The starting design is an 89-residue minibinder that rests against a STAS domain-containing protein from Thiocapsa. Every structure and outcome here reflects a computer model's picture of the interface, with nothing measured at the bench.

Target: MFASRQILNLELEEVDELAIIRLPDSQLTRLERDGFKTEMINIIGRGYRFFILDLSAVRFIDISALGAILSLLNTIGPNGRMVVCGLNHLLEDVFRLTNLNRVIEIQPDLAHARQALQAD

Starting design: SDDFDDDIFEAFEELIEQIISNGDGLEEGLDVLKGFKKYAKIYKKYFKEELEEDPDDEEARENLEDAIEDIKLLRRMIDEYEELEEEEQ

Predicted starting complex, target first:
Amino acid sequence: MFASRQILNLELEEVDELAIIRLPDSQLTRLERDGFKTEMINIIGRGYRFFILDLSAVRFIDISALGAILSLLNTIGPNGRMVVCGLNHLLEDVFRLTNLNRVIEIQPDLAHARQALQAD
Amino acid sequence: SDDFDDDIFEAFEELIEQIISNGDGLEEGLDVLKGFKKYAKIYKKYFKEELEEDPDDEEARENLEDAIEDIKLLRRMIDEYEELEEEEQ
């Protein structure tokens, strides 16, 4: 029996208090969720204040993975900030339809996400 | 069901309660759940079509099975919140 968790290879770039995390996989689903959440909690524990989650390679996110992203907002807390960027057109519509765009900051791409965090 | 499904249910329940607390009300919370159910049906169809093209695609099969379970979970949550809405009338 193989392990129930999948190993997820996050790409991390660090700039001062900013962590930029890129998911290279095309899917973020229940299969990848626990690995993703574990790695993100580890990164959050390193003391960054600002996080960019770059989902530009991702084509699909299921509801369990969306729940994991929401829980990471709570883990970051009120003194931190997370921006999601790079959503394809379908996923942008999903975030709008589900009202997740009201609780998760979304920018079109990495460049806009960097600018949004600099405007602080 | 397993503990992860229960944890996801609790996370969505917390999100819905936060929306209601901000003055949007129970109807807005139901709209969020219904939106998630619409999305789950979209990716169910996607993976079903991938399996029709490649019946040996085990990842697509697992994603399809998970989509079916997600829809069942969301249906149960919607039913529960609709009962609360009816009692307020």
């Amino acid at each position: 029996m193989f392990a129930s968790r999948q190993i997820l290879n996050l790409e991390l770039e660090e700039v001062d208090e900013l962590a930029i995390i890129r998911l290279p996989d095309s899917q973020l689903t229940r299969l990848e969720r626990d690995g993703f959440k574990t790695e993100m909690i580890n990164i959050i524990g390193r003391g960054y204040r600002f996080f960019i989650l770059d989902l530009s390679a991702v084509r699909f996110i299921d509801i369990s993975a969306l729940g994991a992203i929401l829980s990471l907002l709570n883990t970051i807390g009120p003194n931190g900030r997370m921006v999601v960027c790079g959503l394809n057109h379908l996923l942008e519509d999903v975030f709008r339809l589900t009202n997740l765009n009201r609780v998760i900051e979304i920018q079109p791409d990495l460049a806009h996400a960097r600018q949004a965090l600099q405007a602080d | 069901s397993d503990d992860f499904d229960d944890d996801i249910f609790e996370a969505f329940e917390e999100l819905i309660e936060q929306i209601i607390s901000n003055g949007d009300g129970l109807e807005e919370g139901l709209d969020v759940l219904k939106g998630f159910k619409k999305y789950a049906k979209i990716y169910k169809k996607y993976f079903k079509e991938e399996l029709e093209e490649d019946p040996d695609d085990e990842e697509a099969r697992e994603n399809l099975e998970d989509a079916i379970e997600d829809i069942k979970l969301l249906r149960r949550m919607i039913d529960e919140y609709e009962e609360l809405e009816e009692e307020e009338q």

The binder's first two helices cover a hydrophobic patch that includes target I63, L66, L70, V94 and L100, while acidic residues on its third helix lie near target R30. Each round alters the current lead, initially this design. Residues belong to the binder unless marked as the target's.

Are E14D, F47Y and L74R together predicted to make the binder less effective? E14 grazes target N74, F47 grazes target Q27, and L74 rests on target I63.

Prediction: Yes, less effective, with no reliable placement on the target. Bringing arginine's charge beside a hydrophobic residue may be costly, but the three changes cannot be separated.

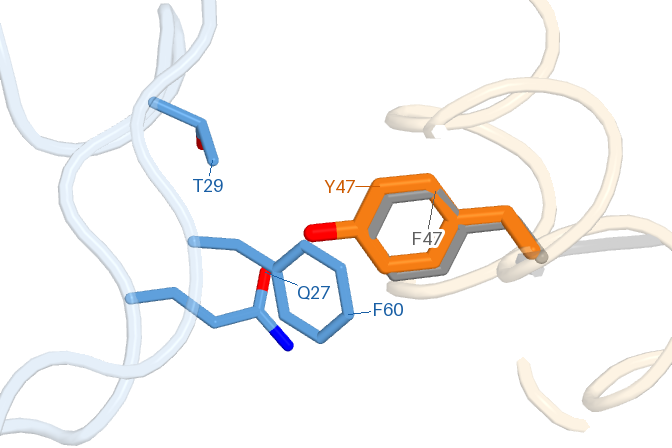
F47Y overlaid on the earlier pose near target Q27, T29 and F60, with the old side chain gray, the new one orange and target residues blue. Each close-up shows one of several predicted models, with close polar atoms joined by dashes; the text follows the consensus of the predictions, so the two can differ.

How is predicted binding affected by F36V, D70N and L74N? F36, in helix 2, sits against target I63, L66, T98 and L100. D70 forms a salt bridge with target R30, lies near the like-charged target D62 and, like L74, touches target I63.

Prediction: Negatively, and the model cannot settle on a pose. Losing a charge pair, hydrophobic bulk or both could be responsible.

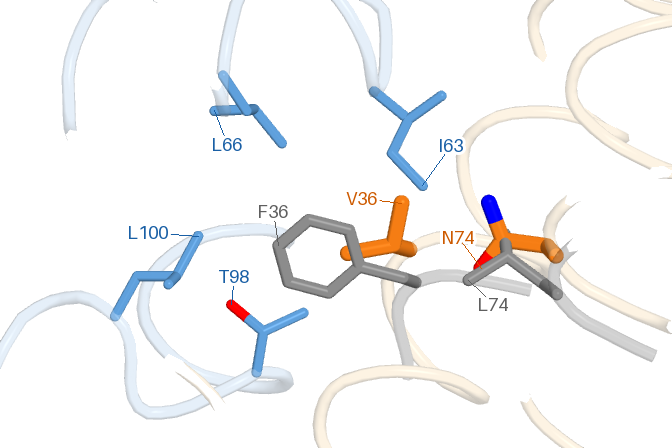
F36V and L74N with target I63, L66, T98 and L100.

Is the Y39R variant predicted to bind better or worse than the current lead? Y39, in helix 2, hydrogen-bonds to the backbone of target I61 and lies against that residue and target V94.

Prediction: Far worse, with no convincing pose. This hydrophobic site probably cannot accommodate a charged side chain.

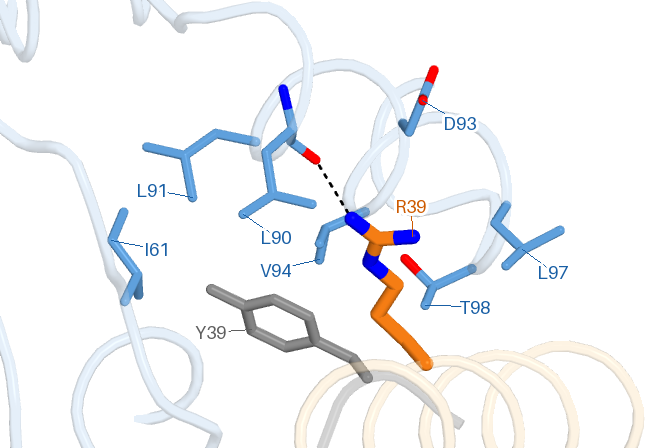
Y39R with target I61, V94, L97 and T98.

I only have budget for variants that improve predicted binding. Does E59L qualify? E59, in helix 3, sits near another negative charge, target E32.

Prediction: It doesn't; computed binding is flat. Leucine only brushes target L31, while A11 gains contact with target G67. The repulsion removed was probably mild.

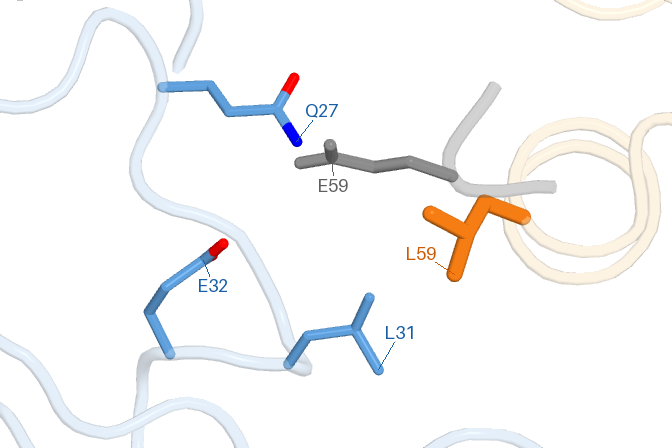
E59L with target Q27, L31 and E32.

Should I expect D5Y to boost binding? D5, early in helix 1, forms a salt bridge with target R30.

Prediction: No, expect no change. Tyrosine hydrogen-bonds to the same arginine, so one polar contact seems to substitute for another.

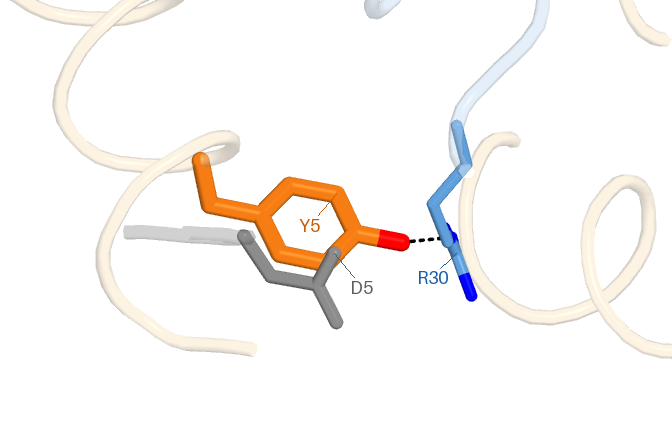
D5Y with target R30.

Where does a variant with Y46H and D70R stand relative to the current lead? Y46 has no lasting target contact, while D70 pairs with target R30.

Prediction: Behind it, and without a dependable pose. Facing target R30 with another arginine is the likelier problem, though histidine could contribute.

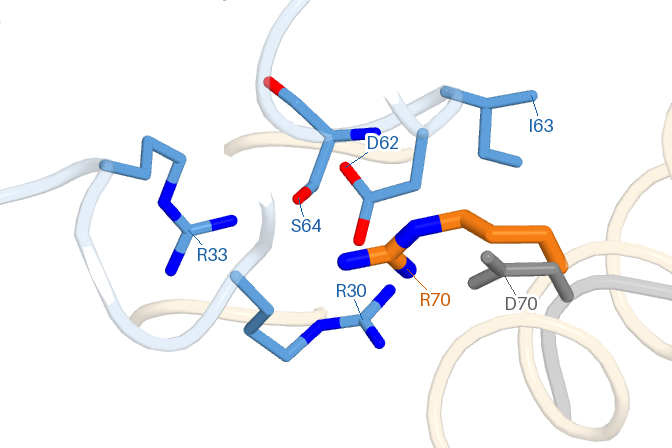
D70R overlaid on the earlier pose near target R30, R33, D62 and I63.

Is F36A expected to make the binder less effective? The F36 ring lies among target I63, L66, T98 and L100.

Prediction: No; about equally effective. Alanine just reaches target I63 and T98, and A11 meets target G67. The ring appears dispensable, which suggests that the helix 3 changes, more than F36V, explain round 2.

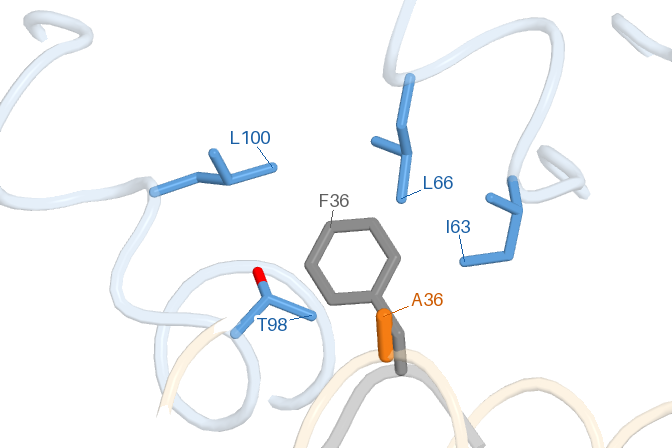
F36A with target I63, L66, T98 and L100.

What does Y46K do to modelled binding? Y46, in helix 2, makes no consistent contact with the target.

Prediction: It improves it, and Y46K joins the current lead. Lysine has no steady partner either, but D7 gains a salt bridge to target K37. The benefit may be indirect, perhaps through better charge balance in this acidic binder.

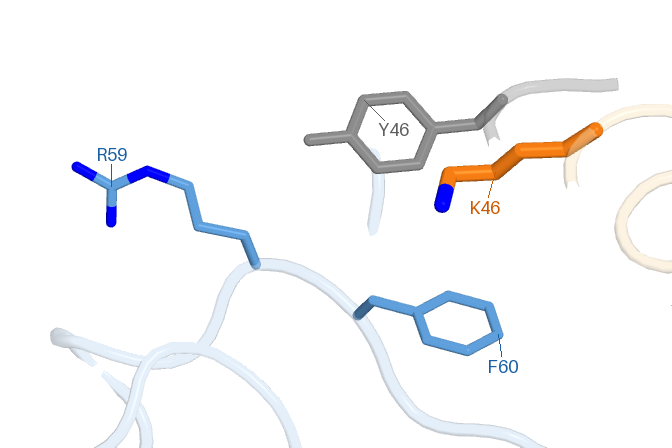
Y46K with target R59 and F60.

Is a variant with F12T, V32S and Y39L predicted to bind better or worse than the current lead? F12 touches target I63 and L70, and V32 touches target N99. Y39 hydrogen-bonds to target I61 and contacts target I63 and V94.

Prediction: Neither; about the same, so none is kept. T12 loses contact, S32 hydrogen-bonds to the backbone of target T98, and L39 nestles against target I63, V94 and L97. Hydrophobic character at position 39 seems to matter more than the hydrogen bond.

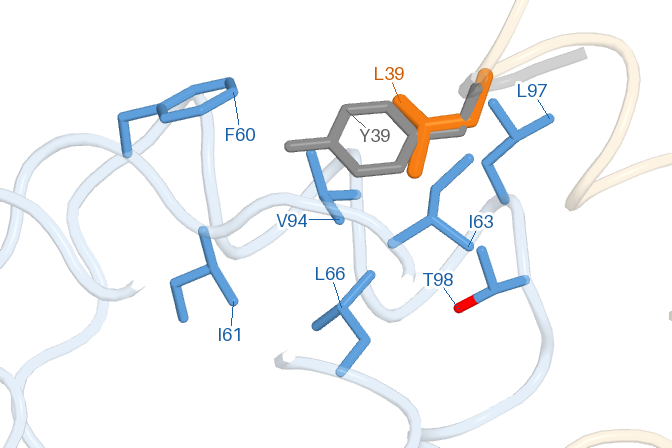
Y39L with target I61, I63, V94 and L97.

If I can only pay for improvements, does F47E qualify? F47, in helix 2, now leans on target F60.

Prediction: It doesn't; computed binding drops sharply. Glutamate finds no stable partner, and although new contacts appear elsewhere, F12 and Y43 lose interactions with target I63. The aromatic pairing may steady the wider interface.

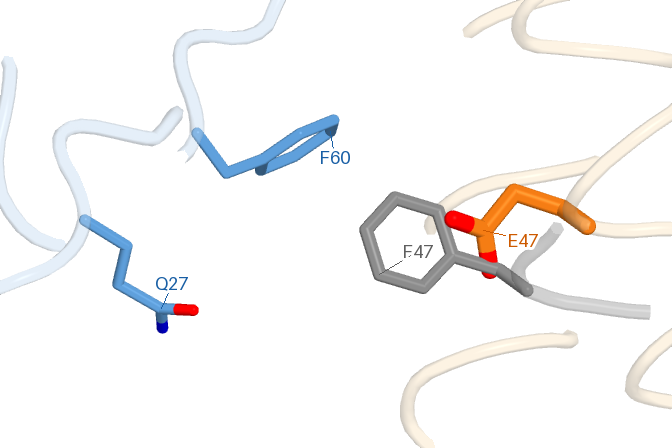
F47E with target Q27 and F60.

Should I expect a boost from D7W, Y43F and F47W? D7 pairs with target K37, and F47 touches target F60. Y43 lies on target F60, D62 and I63, hydrogen-bonding to the I63 backbone.

Prediction: No, expect a decline. W7 reaches target K37, A68 and S71, but F43 keeps only target F60 and W47 loses contact. The new packing apparently cannot offset the losses, though no single change can be blamed.

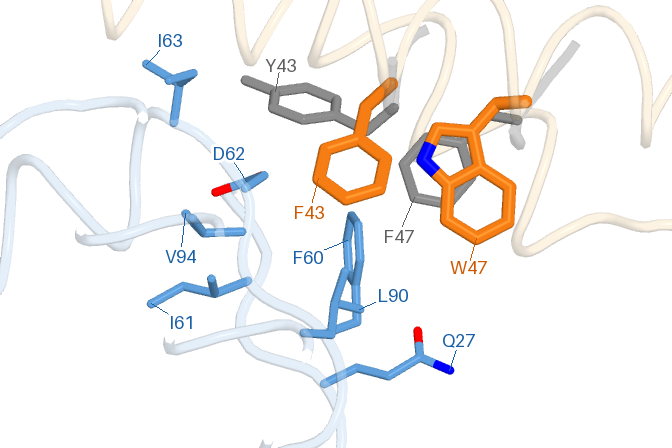
Y43F and F47W with target F60, D62 and I63.

Where do Y39E, I42M and Y43W leave the binder relative to the current lead? Both tyrosines hydrogen-bond to the target backbone and touch target I63, while I42 has no regular contact.

Prediction: Far behind, with no trustworthy pose. As with Y39R, charge at position 39 is a plausible cause, and tryptophan could add crowding.

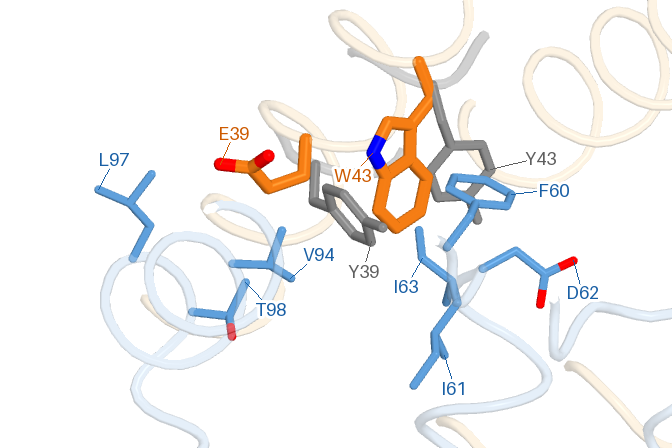
Y39E and Y43W with target F60, I61, I63 and V94.

Are I8A, E28I and E62P predicted to make the binder less effective? I8 rests on target S64, E28 forms a salt bridge with target R102, and E62 grazes target L31.

Prediction: Yes, less effective, and the binder shifts. A8 and P62 make no steady contact, and I28 only skims target R102. Lost packing, the missing charge pair and a proline inside helix 3 could each contribute.

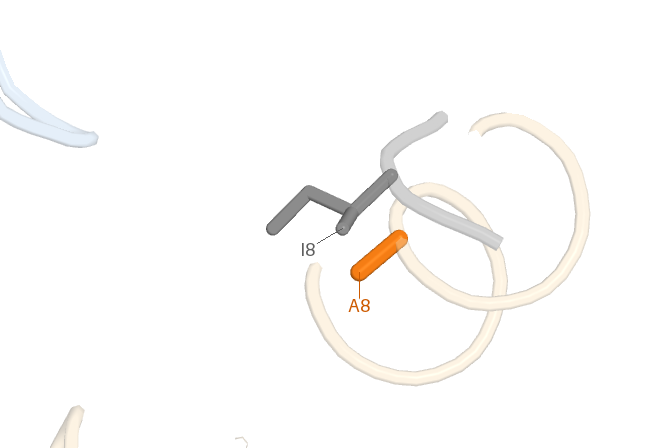
I8A, with the old binder overlaid on the new pose and no target residue close enough to draw.

How is computed binding affected by F4D and D70I? F4 lies against target R33, while D70 pairs with target R30 and touches target I63.

Prediction: Very negatively, with no clear pose. Every variant replacing D70 has fared worse, hinting that its charge matters, but each has carried other changes too.

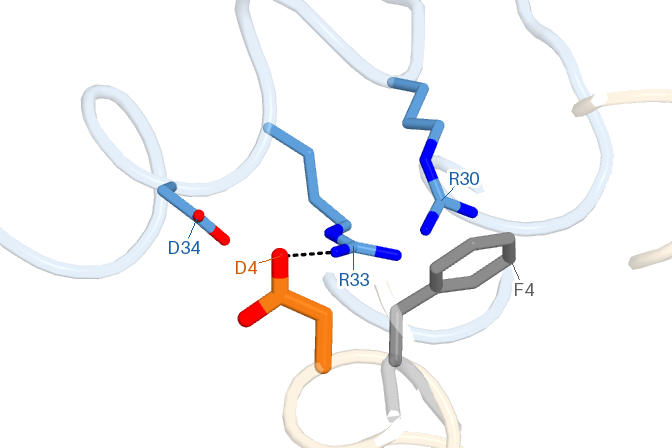
F4D with target R30, R33 and D34.

Is a variant with V32S and Y43I predicted to bind better or worse than the current lead? V32 touches target N99, while Y43 covers target F60, D62 and I63 and makes a backbone hydrogen bond.

Prediction: Far better, and both are carried forward. S32 hydrogen-bonds to the backbone of target T98, and I43 keeps tyrosine's neighbors without its hydrogen bond. A40 now reaches target I63 and K46 reaches target F60, so the smaller side chain may let helix 2 sit closer. V32S also appears in the neutral round 9, but neither change is tested alone.

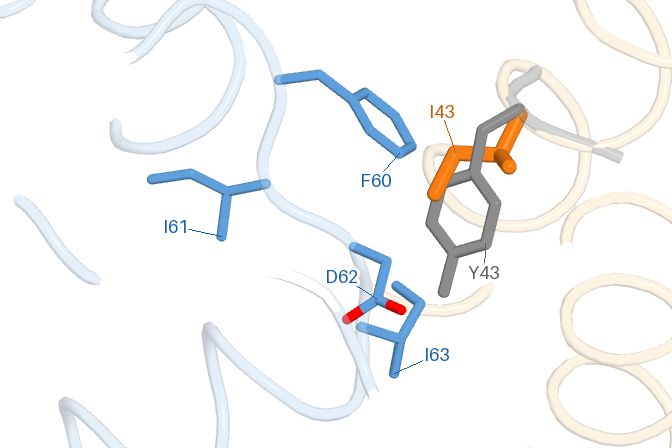
Y43I with target F60, I61, D62 and I63.

With funds only for predicted gains in binding, does the combination of L15M, I19L and N63H qualify? L15 touches target L70, while I19 and N63 have no lasting contact in the current lead.

Prediction: It qualifies; modelled binding goes up, and all three are kept. M15 spans target L70 and V103, L19 meets target R102 and V103, and H63 rests on target T29 and L31. Together they probably extend the packing at the edges of the site.

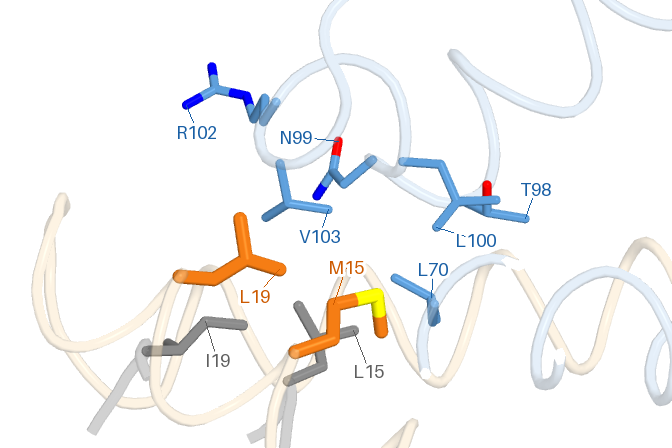
L15M and I19L, with the old binder overlaid on the new pose, near target L70, R102 and V103.

Should I expect D66F to boost binding? D66, in helix 3, pairs with target R30 but also sits near the negative target D62.

Prediction: No, expect no change. Phenylalanine lies against target R30 and L31, and E69 replaces E62 in pairing with that arginine. Packing and nearby acids seem to compensate.

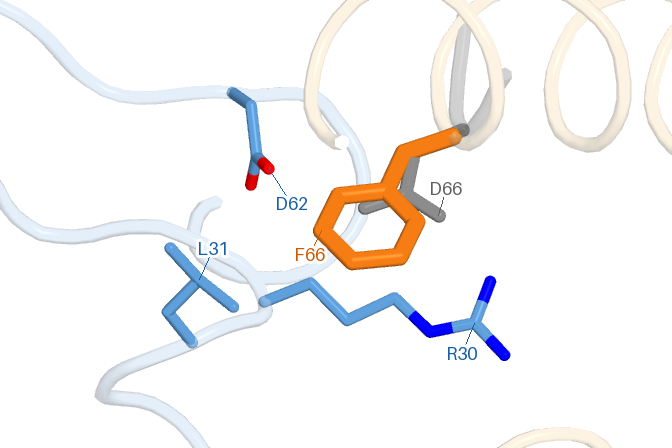
D66F with target R30, L31 and D62.

Where does Q18D stand relative to the current lead? Q18, in helix 1, only brushes target V103.

Prediction: Level with it. Aspartate makes the same glancing contact, suggesting that this position contributes little.

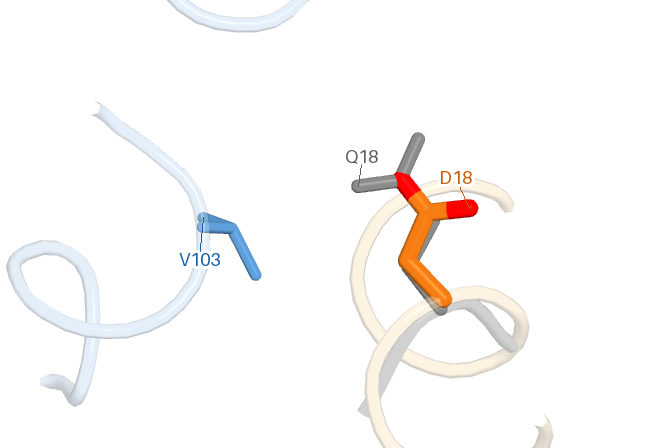
Q18D with target V103.

The best design overall comes from round 16 and carries L15M, I19L, V32S, Y43I, Y46K and N63H. It is predicted to bind far better than the start, with a confidently modelled interface.

Final design: SDDFDDDIFEAFEEMIEQLISNGDGLEEGLDSLKGFKKYAKIIKKKFKEELEEDPDDEEAREHLEDAIEDIKLLRRMIDEYEELEEEEQ

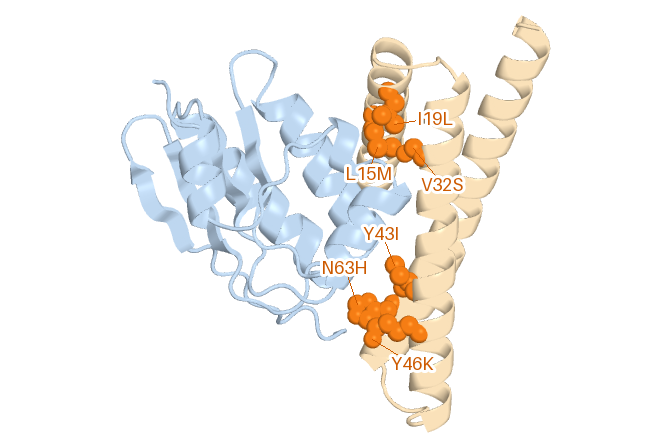
The final complex, with the target pale blue, the binder pale orange and side chains that differ from the start as orange spheres.

Against this target, the predictions favor hydrophobic coverage by the first two helices. Position 39 suits tyrosine, or apparently leucine, against target I63 and V94, and position 47 suits phenylalanine against target F60. Isoleucine at 43 does well together with a serine at 32 that reaches the backbone of target T98. M15, L19 and H63 help as a group, covering target L70, V103 and L31, while lysine at 46 helps for less obvious reasons.

Around that patch, the predictions favor keeping acids opposite the target's positive residues, with D70 near target R30, D7 facing target K37 and E28 facing target R102, although none of these is tested alone. Positions 5, 18, 36, 59 and 66 tolerate the substitutions tried. The clearest things to avoid are charge at position 39 and glutamate at 47, with weaker evidence against replacing D70 or L74.